Engineer: The target is TsaB, a Helicobacter protein required for threonylcarbamoyladenosine formation in tRNA.

Target sequence: MRHIDIVLFSASSPLLCGVYENNTLIEQVQSNELLLVALPRVFESLLPTPKQNPAYADSKINAIYYANGPGSFSALKLTHIFLHTLSNLYDIRLFATSSFYFTQSAYIRAFGTSCFYRNENGEISLVQNVNQDVSNQNAINQNTTDSGVMKNNASFFLPQRLDKSAFNLPTEPLYILPPL

Starting minibinder: MSKEEIKEILFEKVDNMNISDFAKEFLKAAIENVFEFLDDDASKEKKEYVKILAEELLADDPELAEYIKKQFQ

Folding the sequences together gives this model.
Amino acid sequence: MRHIDIVLFSASSPLLCGVYENNTLIEQVQSNELLLVALPRVFESLLPTPKQNPAYADSKINAIYYANGPGSFSALKLTHIFLHTLSNLYDIRLFATSSFYFTQSAYIRAFGTSCFYRNENGEISLVQNVNQDVSNQNAINQNTTDSGVMKNNASFFLPQRLDKSAFNLPTEPLYILPPL
Amino acid sequence: MSKEEIKEILFEKVDNMNISDFAKEFLKAAIENVFEFLDDDASKEKKEYVKILAEELLADDPELAEYIKKQFQ
């Protein structure tokens, strides 16, 4: 019997889901579908049945390692509902880390002119006027600011190696509110 | 509207989704799980989960979605 782990980033679109064996990424899927559709479809493709996925028929999903936020509040809520239902039905353990595990950027786009920001101590806050400082007048993907200007968008990815020790947050949505 | 009536409305929406029977049964299990622990003393967090399910499943009927969401204010 093969033991696999799942890594899920669904705090924003697109959904990224990876299959890990011995902490190494062996398969990756991506979906731009609505999260309500994408979540059940992705996990149906990974369940160890000969009908759905013969490649995993002799496998057991041991745990799901996921981003609990920050991100779209609706996405965080749907992810929470889905994963806790899945955990109850199939006895799958859940482990959470922040969305910053899935990007090299210290900034994740929130909405309008705001970004989520992770400082050097790992503290997450919402910062305002990031898009204004980068500018509406030259708004292009982050590569126009490689001269050290603050980024206002993040590319998300799945790591080649799973660092399980990074997943030490509560398995509840991480809501970051704006400063008063 | 009772919470059982609300649950039945959401189940009907799931049944009409263009997804496999397996995926439909899983979404219904998710809806059931959220409603199973809902009572008059339910936390605001659990009420928020019902509201997001209504918003997502009833995206094509925003008046009904808003009516349902108001039941969990």
């Amino acid at each position: 019997m093969r033991h696999i782990d799942i890594v899920l980033f669904s705090a924003s679109s697109p959904l990224l889901c990876g299959v890990y064996e011995n902490n190494t990424l062996i398969e990756q899927v991506q979906s731009n579908e609505l999260l309500l559709v994408a979540l059940p479809r992705v996990f149906e493709s990974l369940l160890p049945t000969p009908k759905q996925n013969p490649a995993y028929a002799d496998s057991k999903i041991n745990a799901i390692y996921y981003a609990n936020g920050p991100g779209s509040f609706s996405a965080l809520k749907l992810t929470h509902i889905f994963l806790h239902t899945l955990s109850n039905l199939y006895d799958i353990r859940l482990f959470a880390t922040s969305s910053f595990y899935f990007t090299q950027s210290a900034y994740i786009r929130a909405f309008g002119t705001s970004c989520f920001y992770r400082n050097e101590n790992g503290e997450i806050s919402l910062v305002q006027n990031v898009n204004q400082d980068v500018s509406n007048q030259n708004a292009i993907n982050q590569n126009t600011t490689d001269s050290g200007v603050m980024k206002n968008n993040a590319s998300f990815f799945l790591p080649q190696r799973l660092d399980k020790s990074a997943f030490n947050l509560p398995t509840e949505p991480l809501y970051i509110l704006p400063p008063l | 509207m009772s919470k059982e009536e609300i649950k039945e409305i959401l189940f009907e929406k799931v049944d009409n989704m263009n997804i496999s029977d397996f995926a439909k049964e899983f979404l219904k299990a998710a809806i059931e799980n959220v409603f199973e622990f809902l009572d008059d003393d339910a936390s605001k967090e659990k009420k928020e989960y019902v509201k997001i399910l209504a918003e997502e499943l009833l995206a094509d009927d925003p008046e009904l979605a808003e009516y349902i969401k108001k039941q969990f204010q």

Analyst: Every structure and binding outcome here is a computed prediction, not a measurement.

Engineer: The first step is A29E. Ala29, in the binder's second helix, grazes the target's Thr85 and Leu89. Is the variant predicted to bind more strongly?

Analyst: No, it appears comparable. Glutamate rests more fully against both residues, but neither offers a countercharge, which may explain why the extra contact earns nothing. The starting design remains the running best.

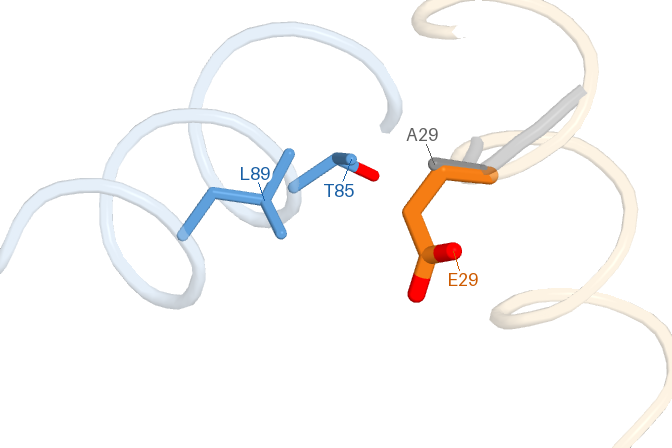
A29E beside the target's Thr85 and Leu89, with the old side chain gray, the new one orange and target residues blue. Only one of the repeated predictions is pictured each time, with dashes for its possible hydrogen bonds; a bond that most other predictions lack is treated as absent in the text.

Engineer: Next is N33Y, one turn along. Asn33 only brushes the target's Thr85 and Asn88. Estimate whether this improves, impairs or maintains binding.

Analyst: It likely improves binding. Tyrosine reaches the target's His84, and its broad ring probably covers surface that asparagine cannot. The binder's Asn18 loses a backbone hydrogen bond to the target's Arg41, but N33Y is carried forward into the running best.

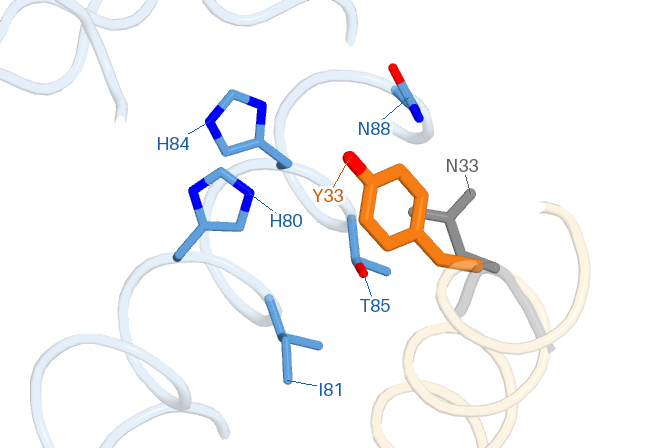
N33Y with the target's His80, Ile81, His84, Thr85 and Asn88.

Engineer: In that helix, Leu27 contacts the target's Leu36 and Pro40, and Tyr33 its His84. Does L27A+Y33F represent an improvement?

Analyst: No, a large predicted regression. Ala27 just skims the target's Phe82, and Phe33 leaves His84 for faint contact with Ile81 and Thr85. Lost hydrophobic packing is a plausible cause, though either edit could be responsible.

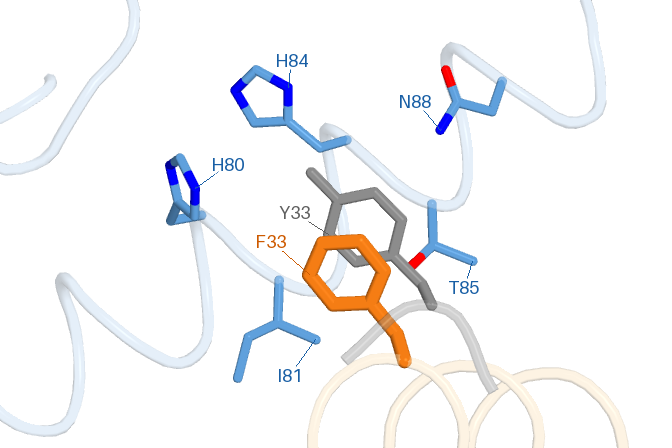
Y33F with the target's His80, Ile81, His84, Thr85 and Asn88.

Engineer: Phe26, also in the second helix, lies against the target's Pro40, Phe82, Thr85 and Leu86, while Tyr33 meets His84. With F26Q+Y33I, would the binder be expected to hold more firmly?

Analyst: No, far less firmly. Gln26 makes only glancing contacts, and Ile33 touches the target's Thr85 instead of His84. A polar amide probably suits the greasy patch around position 26 poorly, but the two effects cannot be separated.

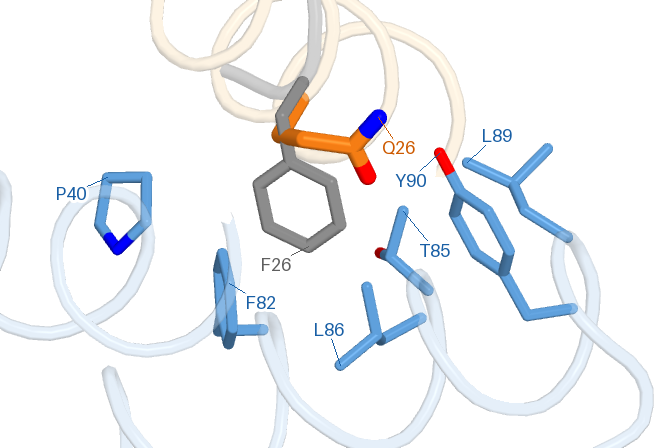
F26Q with the target's Pro40, Phe82, Thr85, Leu86, Leu89 and Tyr90.

Engineer: Now F26L+A30M. Phe26 occupies that same patch, and Ala30, a turn away, touches the target's Thr85. Is the predicted effect affinity-enhancing, affinity-reducing or affinity-neutral?

Analyst: Affinity-enhancing. Leu26 keeps the target's Pro40 and Phe82 and adds Leu47, while Met30 spreads across Ile81, Phe82 and Thr85. The binder's Asn18 also regains its hydrogen bond. A smaller side chain beside a longer, flexible one may fill this hydrophobic surface better. The credit belongs to the pair, and both join N33Y in the running best.

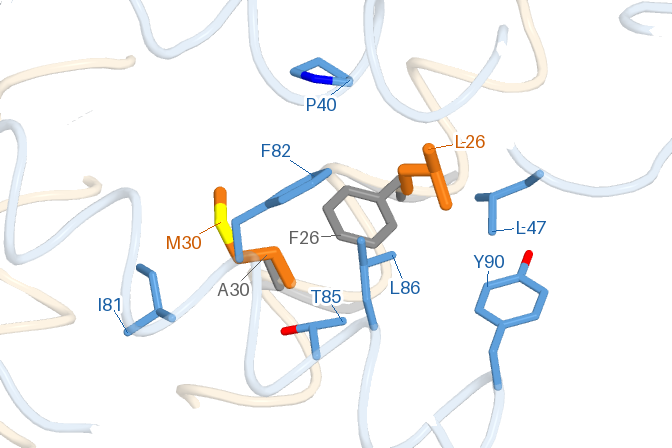
F26L+A30M with the target's Pro40, Leu47, Ile81, Phe82, Thr85, Leu86 and Tyr90.

Engineer: Consider L26F+Y49L. Leu26 contacts the target's Pro40, Leu47 and Phe82. Tyr49, in the binder's third helix, lies along the target's Lys77, His80 and Ile81 and hydrogen-bonds to His80. Is this variant predicted to bind more strongly?

Analyst: No, it appears weaker. Phe26 trades the target's Pro40 and Leu47 for Thr85, Leu86 and Leu89. Leu49 keeps Lys77 and Ile81 but loses His80 entirely. Either change might account for the drop.

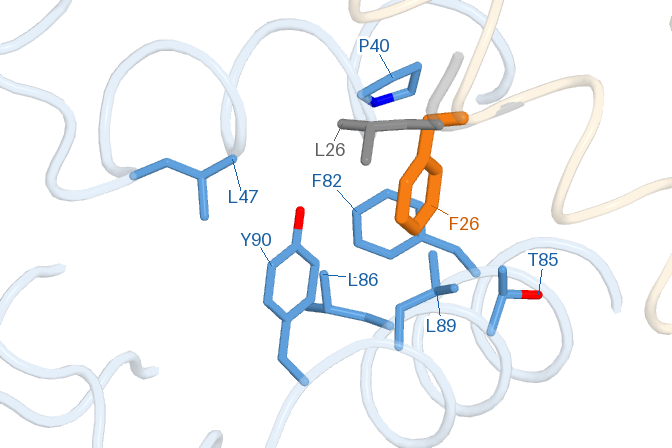
L26F with the target's Pro40, Leu47, Phe82, Thr85, Leu86, Leu89 and Tyr90.

Engineer: Then take Y49L alone, replacing the tyrosine that bonds to the target's His80. What is your estimate for binding?

Analyst: It likely impairs binding. Leucine again touches the target's Lys77 and Ile81 without reaching His80, suggesting that tyrosine's ring and hydroxyl do useful work. Since this edit is harmful alone, the previous loss cannot be pinned on Phe26.

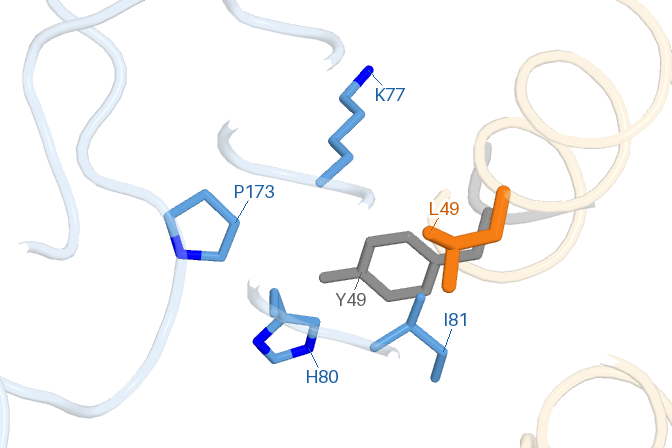
Y49L with the target's Lys77, His80, Ile81 and Pro173.

Engineer: Glu56, further along the third helix, leans on the target's Leu78. Is E56R a predicted improvement?

Analyst: No, it is neither better nor worse. Arginine keeps that contact and adds a hydrogen bond to the target's Ser74. Both side chains can offer a nonpolar stem to Leu78, and the new bond may merely replace one with water. Glu56 stays.

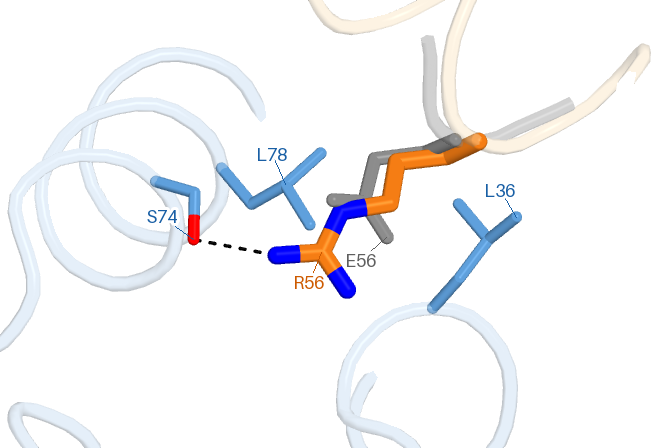
E56R with the target's Leu36, Ser74 and Leu78.

Engineer: Met17, in the loop before the binder's second helix, rests on the target's Leu36. Would M17H give a firmer modelled hold?

Analyst: No, about as firm as before. Histidine only grazes the target's Leu36 and Val37, while the binder's Glu56 picks up Leu36. The methionine contact probably contributes little, though the running best retains it.

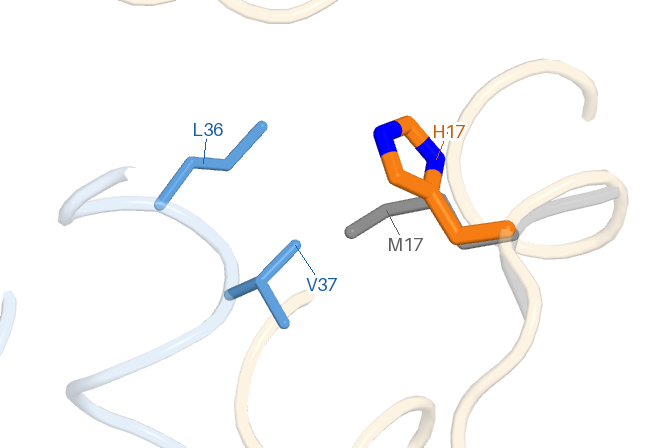
M17H with the target's Leu36 and Val37.

Engineer: L26Y replaces the leucine touching the target's Pro40, Leu47 and Phe82. How would you categorise its predicted effect?

Analyst: Affinity-reducing. Tyrosine keeps the target's Pro40 and Phe82, adds Thr85, Leu86 and Leu89, and hydrogen-bonds to the backbone of Phe82 and Leu86. It loses Leu47, and the binder's Phe22 loses the target's Thr49. The contacts do not readily explain the decline. Perhaps the ring crowds the binder's Met30, or burying its hydroxyl costs more than the bonds repay.

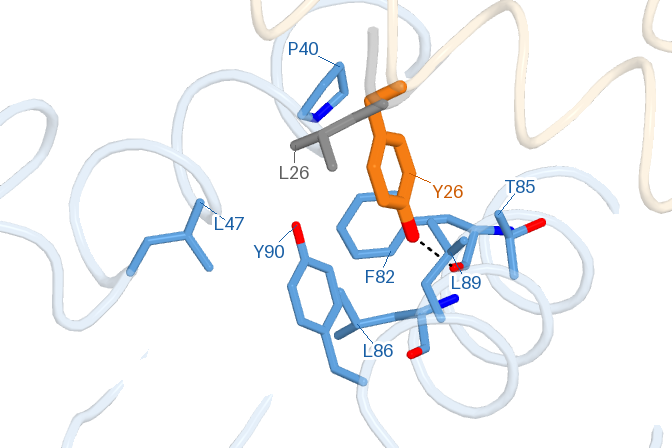
L26Y with the target's Pro40, Leu47, Phe82, Thr85, Leu86, Leu89 and Tyr90.

Engineer: Next is A23K+I52S. Ala23, in the second helix, sits against the target's Pro40. Ile52, in the third, contacts its Ser74 and Lys77. Is stronger binding predicted?

Analyst: No, it appears much weaker. Lys23 touches the target's Pro40 and Arg41 and forms a salt bridge with Glu44, but the binder's Asn18 loses its bond to Arg41. Ser52 retains only Lys77. Crowding at position 23, lost packing at 52, or both could outweigh the new charge pair.

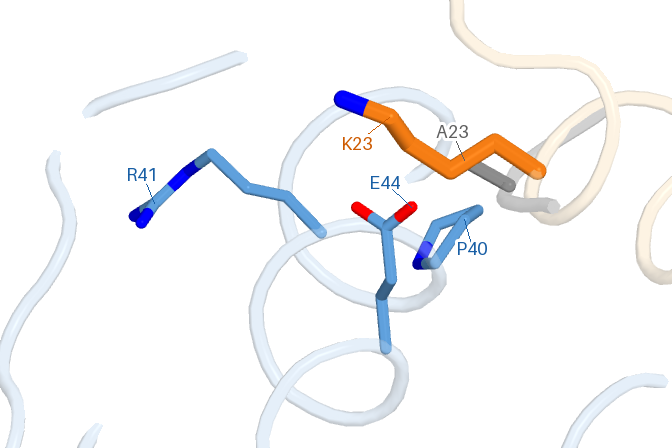
A23K with the target's Pro40, Arg41 and Glu44.

Engineer: The binder's loop residue Ser20 hydrogen-bonds to the target's Glu44, and Leu53 in the third helix meets its Ile81. Estimate the effect of S20V+L53M.

Analyst: It likely impairs binding. Valine has no hydroxyl to offer and hardly reaches Glu44, whereas Met53 preserves the Ile81 contact. The missing hydrogen bond is the more obvious suspect, but neither edit is tested alone.

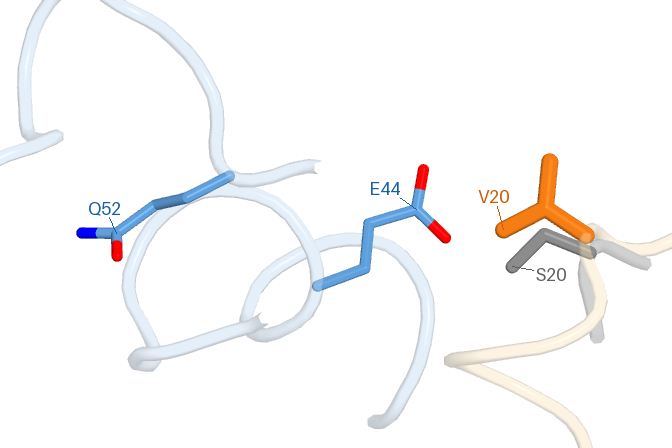
S20V with the target's Glu44 and Gln52.

Engineer: Glu48, in the third helix, forms a salt bridge with the target's Lys77. Does E48L improve predicted binding?

Analyst: No, it is a regression. Leucine still lies against the lysine but cannot pair with its charge. With no other contact changes, the lost salt bridge is the likely reason.

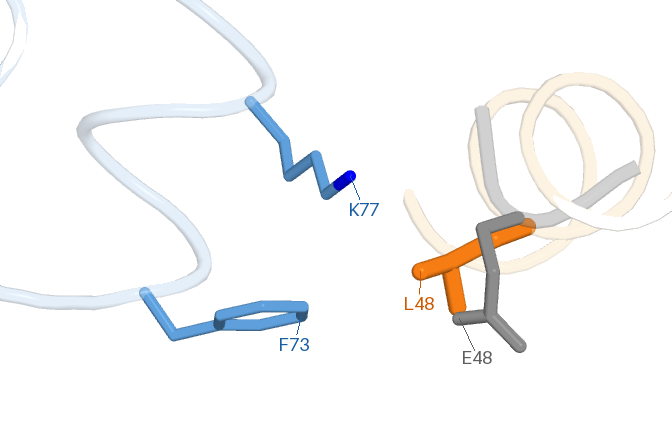
E48L with the target's Phe73 and Lys77.

Engineer: Tyr33 contacts the target's His84 and Thr85, while Tyr49 spans its Lys77, His80 and Ile81. Would Y33T+Y49E be expected to grip more firmly?

Analyst: No, far less firmly. Thr33 makes only slight contact with Thr85. Glu49 forms a salt bridge with Lys77, but the binder's Glu48 loses its own, so the pairing simply moves. Losing contact with both target histidines probably matters, though each edit's share is unknown.

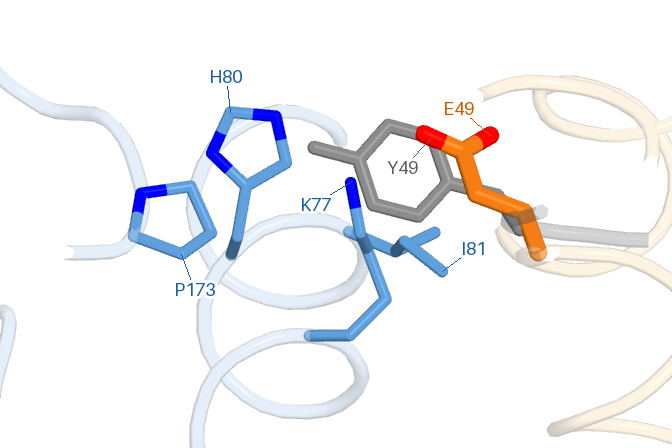
Y49E with the target's Lys77, His80, Ile81 and Pro173.

Engineer: Now M17L+F22Y. Met17 touches the target's Leu36, and Phe22, early in the second helix, meets its Glu44, Leu47 and Thr49. Which category is predicted?

Analyst: Affinity-neutral. Leu17 finds no consistent partner, while Tyr22 preserves the ring's contacts and adds a hydrogen bond to the target's Tyr90. Both effects may be small, or they may cancel. Neither edit is kept.

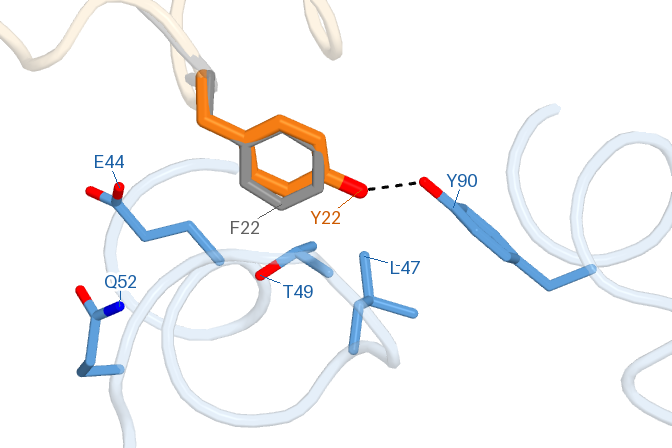
F22Y with the target's Glu44, Leu47, Thr49, Gln52 and Tyr90.

Engineer: Ile52 contacts the target's Ser74 and Lys77, and neighbouring Leu53 its Ile81. Is I52Y+L53R predicted to bind more strongly?

Analyst: No, it appears far weaker. The modelled placement is too uncertain to assign new contacts. A bulky ring and a charge may fit badly where aliphatic side chains meet the target's helix, but that is conjecture.

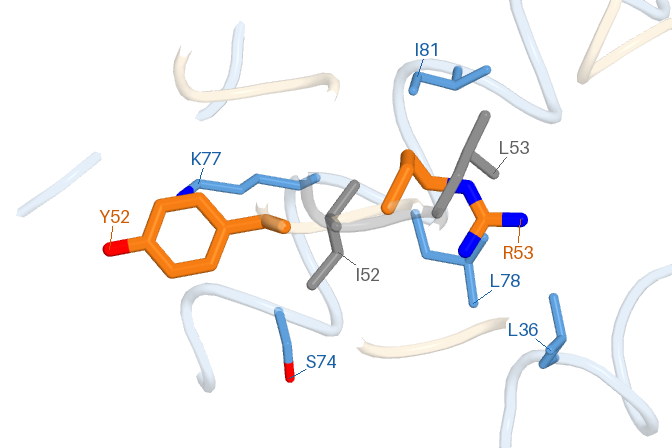
I52Y+L53R with the target's Leu36, Ser74, Lys77, Leu78 and Ile81.

Engineer: A23G removes the methyl group that rests on the target's Pro40. What do you estimate?

Analyst: It likely maintains binding. Glycine just brushes the target's Pro40 and Glu44, while the binder's Leu27 gains contact with Leu36 and Phe82. The methyl seems dispensable, perhaps because nearby packing compensates. Ala23 stays.

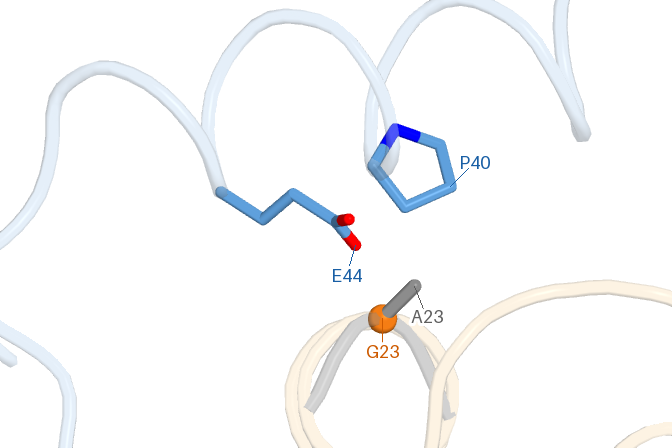
A23G with the target's Pro40 and Glu44.

Engineer: Which design is best overall?

Analyst: The one carrying F26L+A30M+N33Y. It is predicted to bind far better than the start, with a confidently modelled interface.

Final sequence: MSKEEIKEILFEKVDNMNISDFAKELLKAMIEYVFEFLDDDASKEKKEYVKILAEELLADDPELAEYIKKQFQ

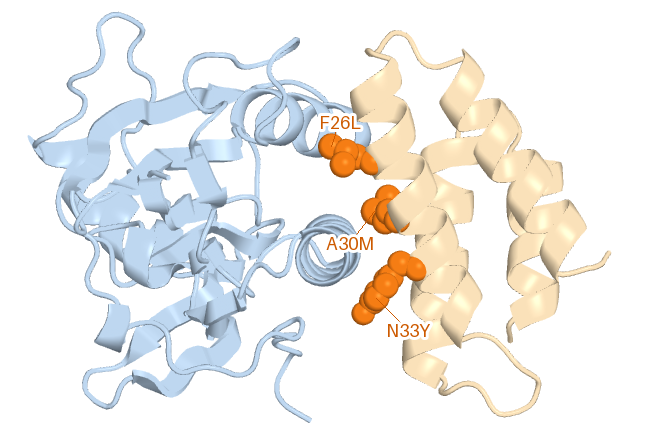
The final complex, with the target pale blue, the binder pale orange and side chains that differ from the start as orange spheres.

Engineer: So what does this target want from a binder?

Analyst: The predictions favor hydrophobic side chains from the binder's second helix over the target's Pro40, Leu47, Ile81, Phe82 and Thr85. Leu26 and Met30 do well together, with Leu27 alongside, and Tyr33 extends the interface to the target's His84. Binder position 22 appears to accept phenylalanine or tyrosine, and position 23 alanine or glycine.

In the third helix, they favor an acid at 48 for the target's Lys77 and a tyrosine at 49 for its His80. Keeping aliphatic residues at 52 and 53, Leu27, and the Ser20 hydrogen bond to the target's Glu44 also looks prudent, although that evidence comes from paired edits. Binder positions 17, 29 and 56 tolerate the substitutions tried without a predicted gain.

The predictions argue against leucine at 48 or 49, tyrosine at 26 beside Met30 and, less certainly, glutamine at 26 or lysine at 23. They also caution against trusting an extra hydrogen bond or salt bridge: here, the modelled gains come with better-fitting hydrophobic and aromatic packing while the polar anchors at 20, 48 and 49 stay in place.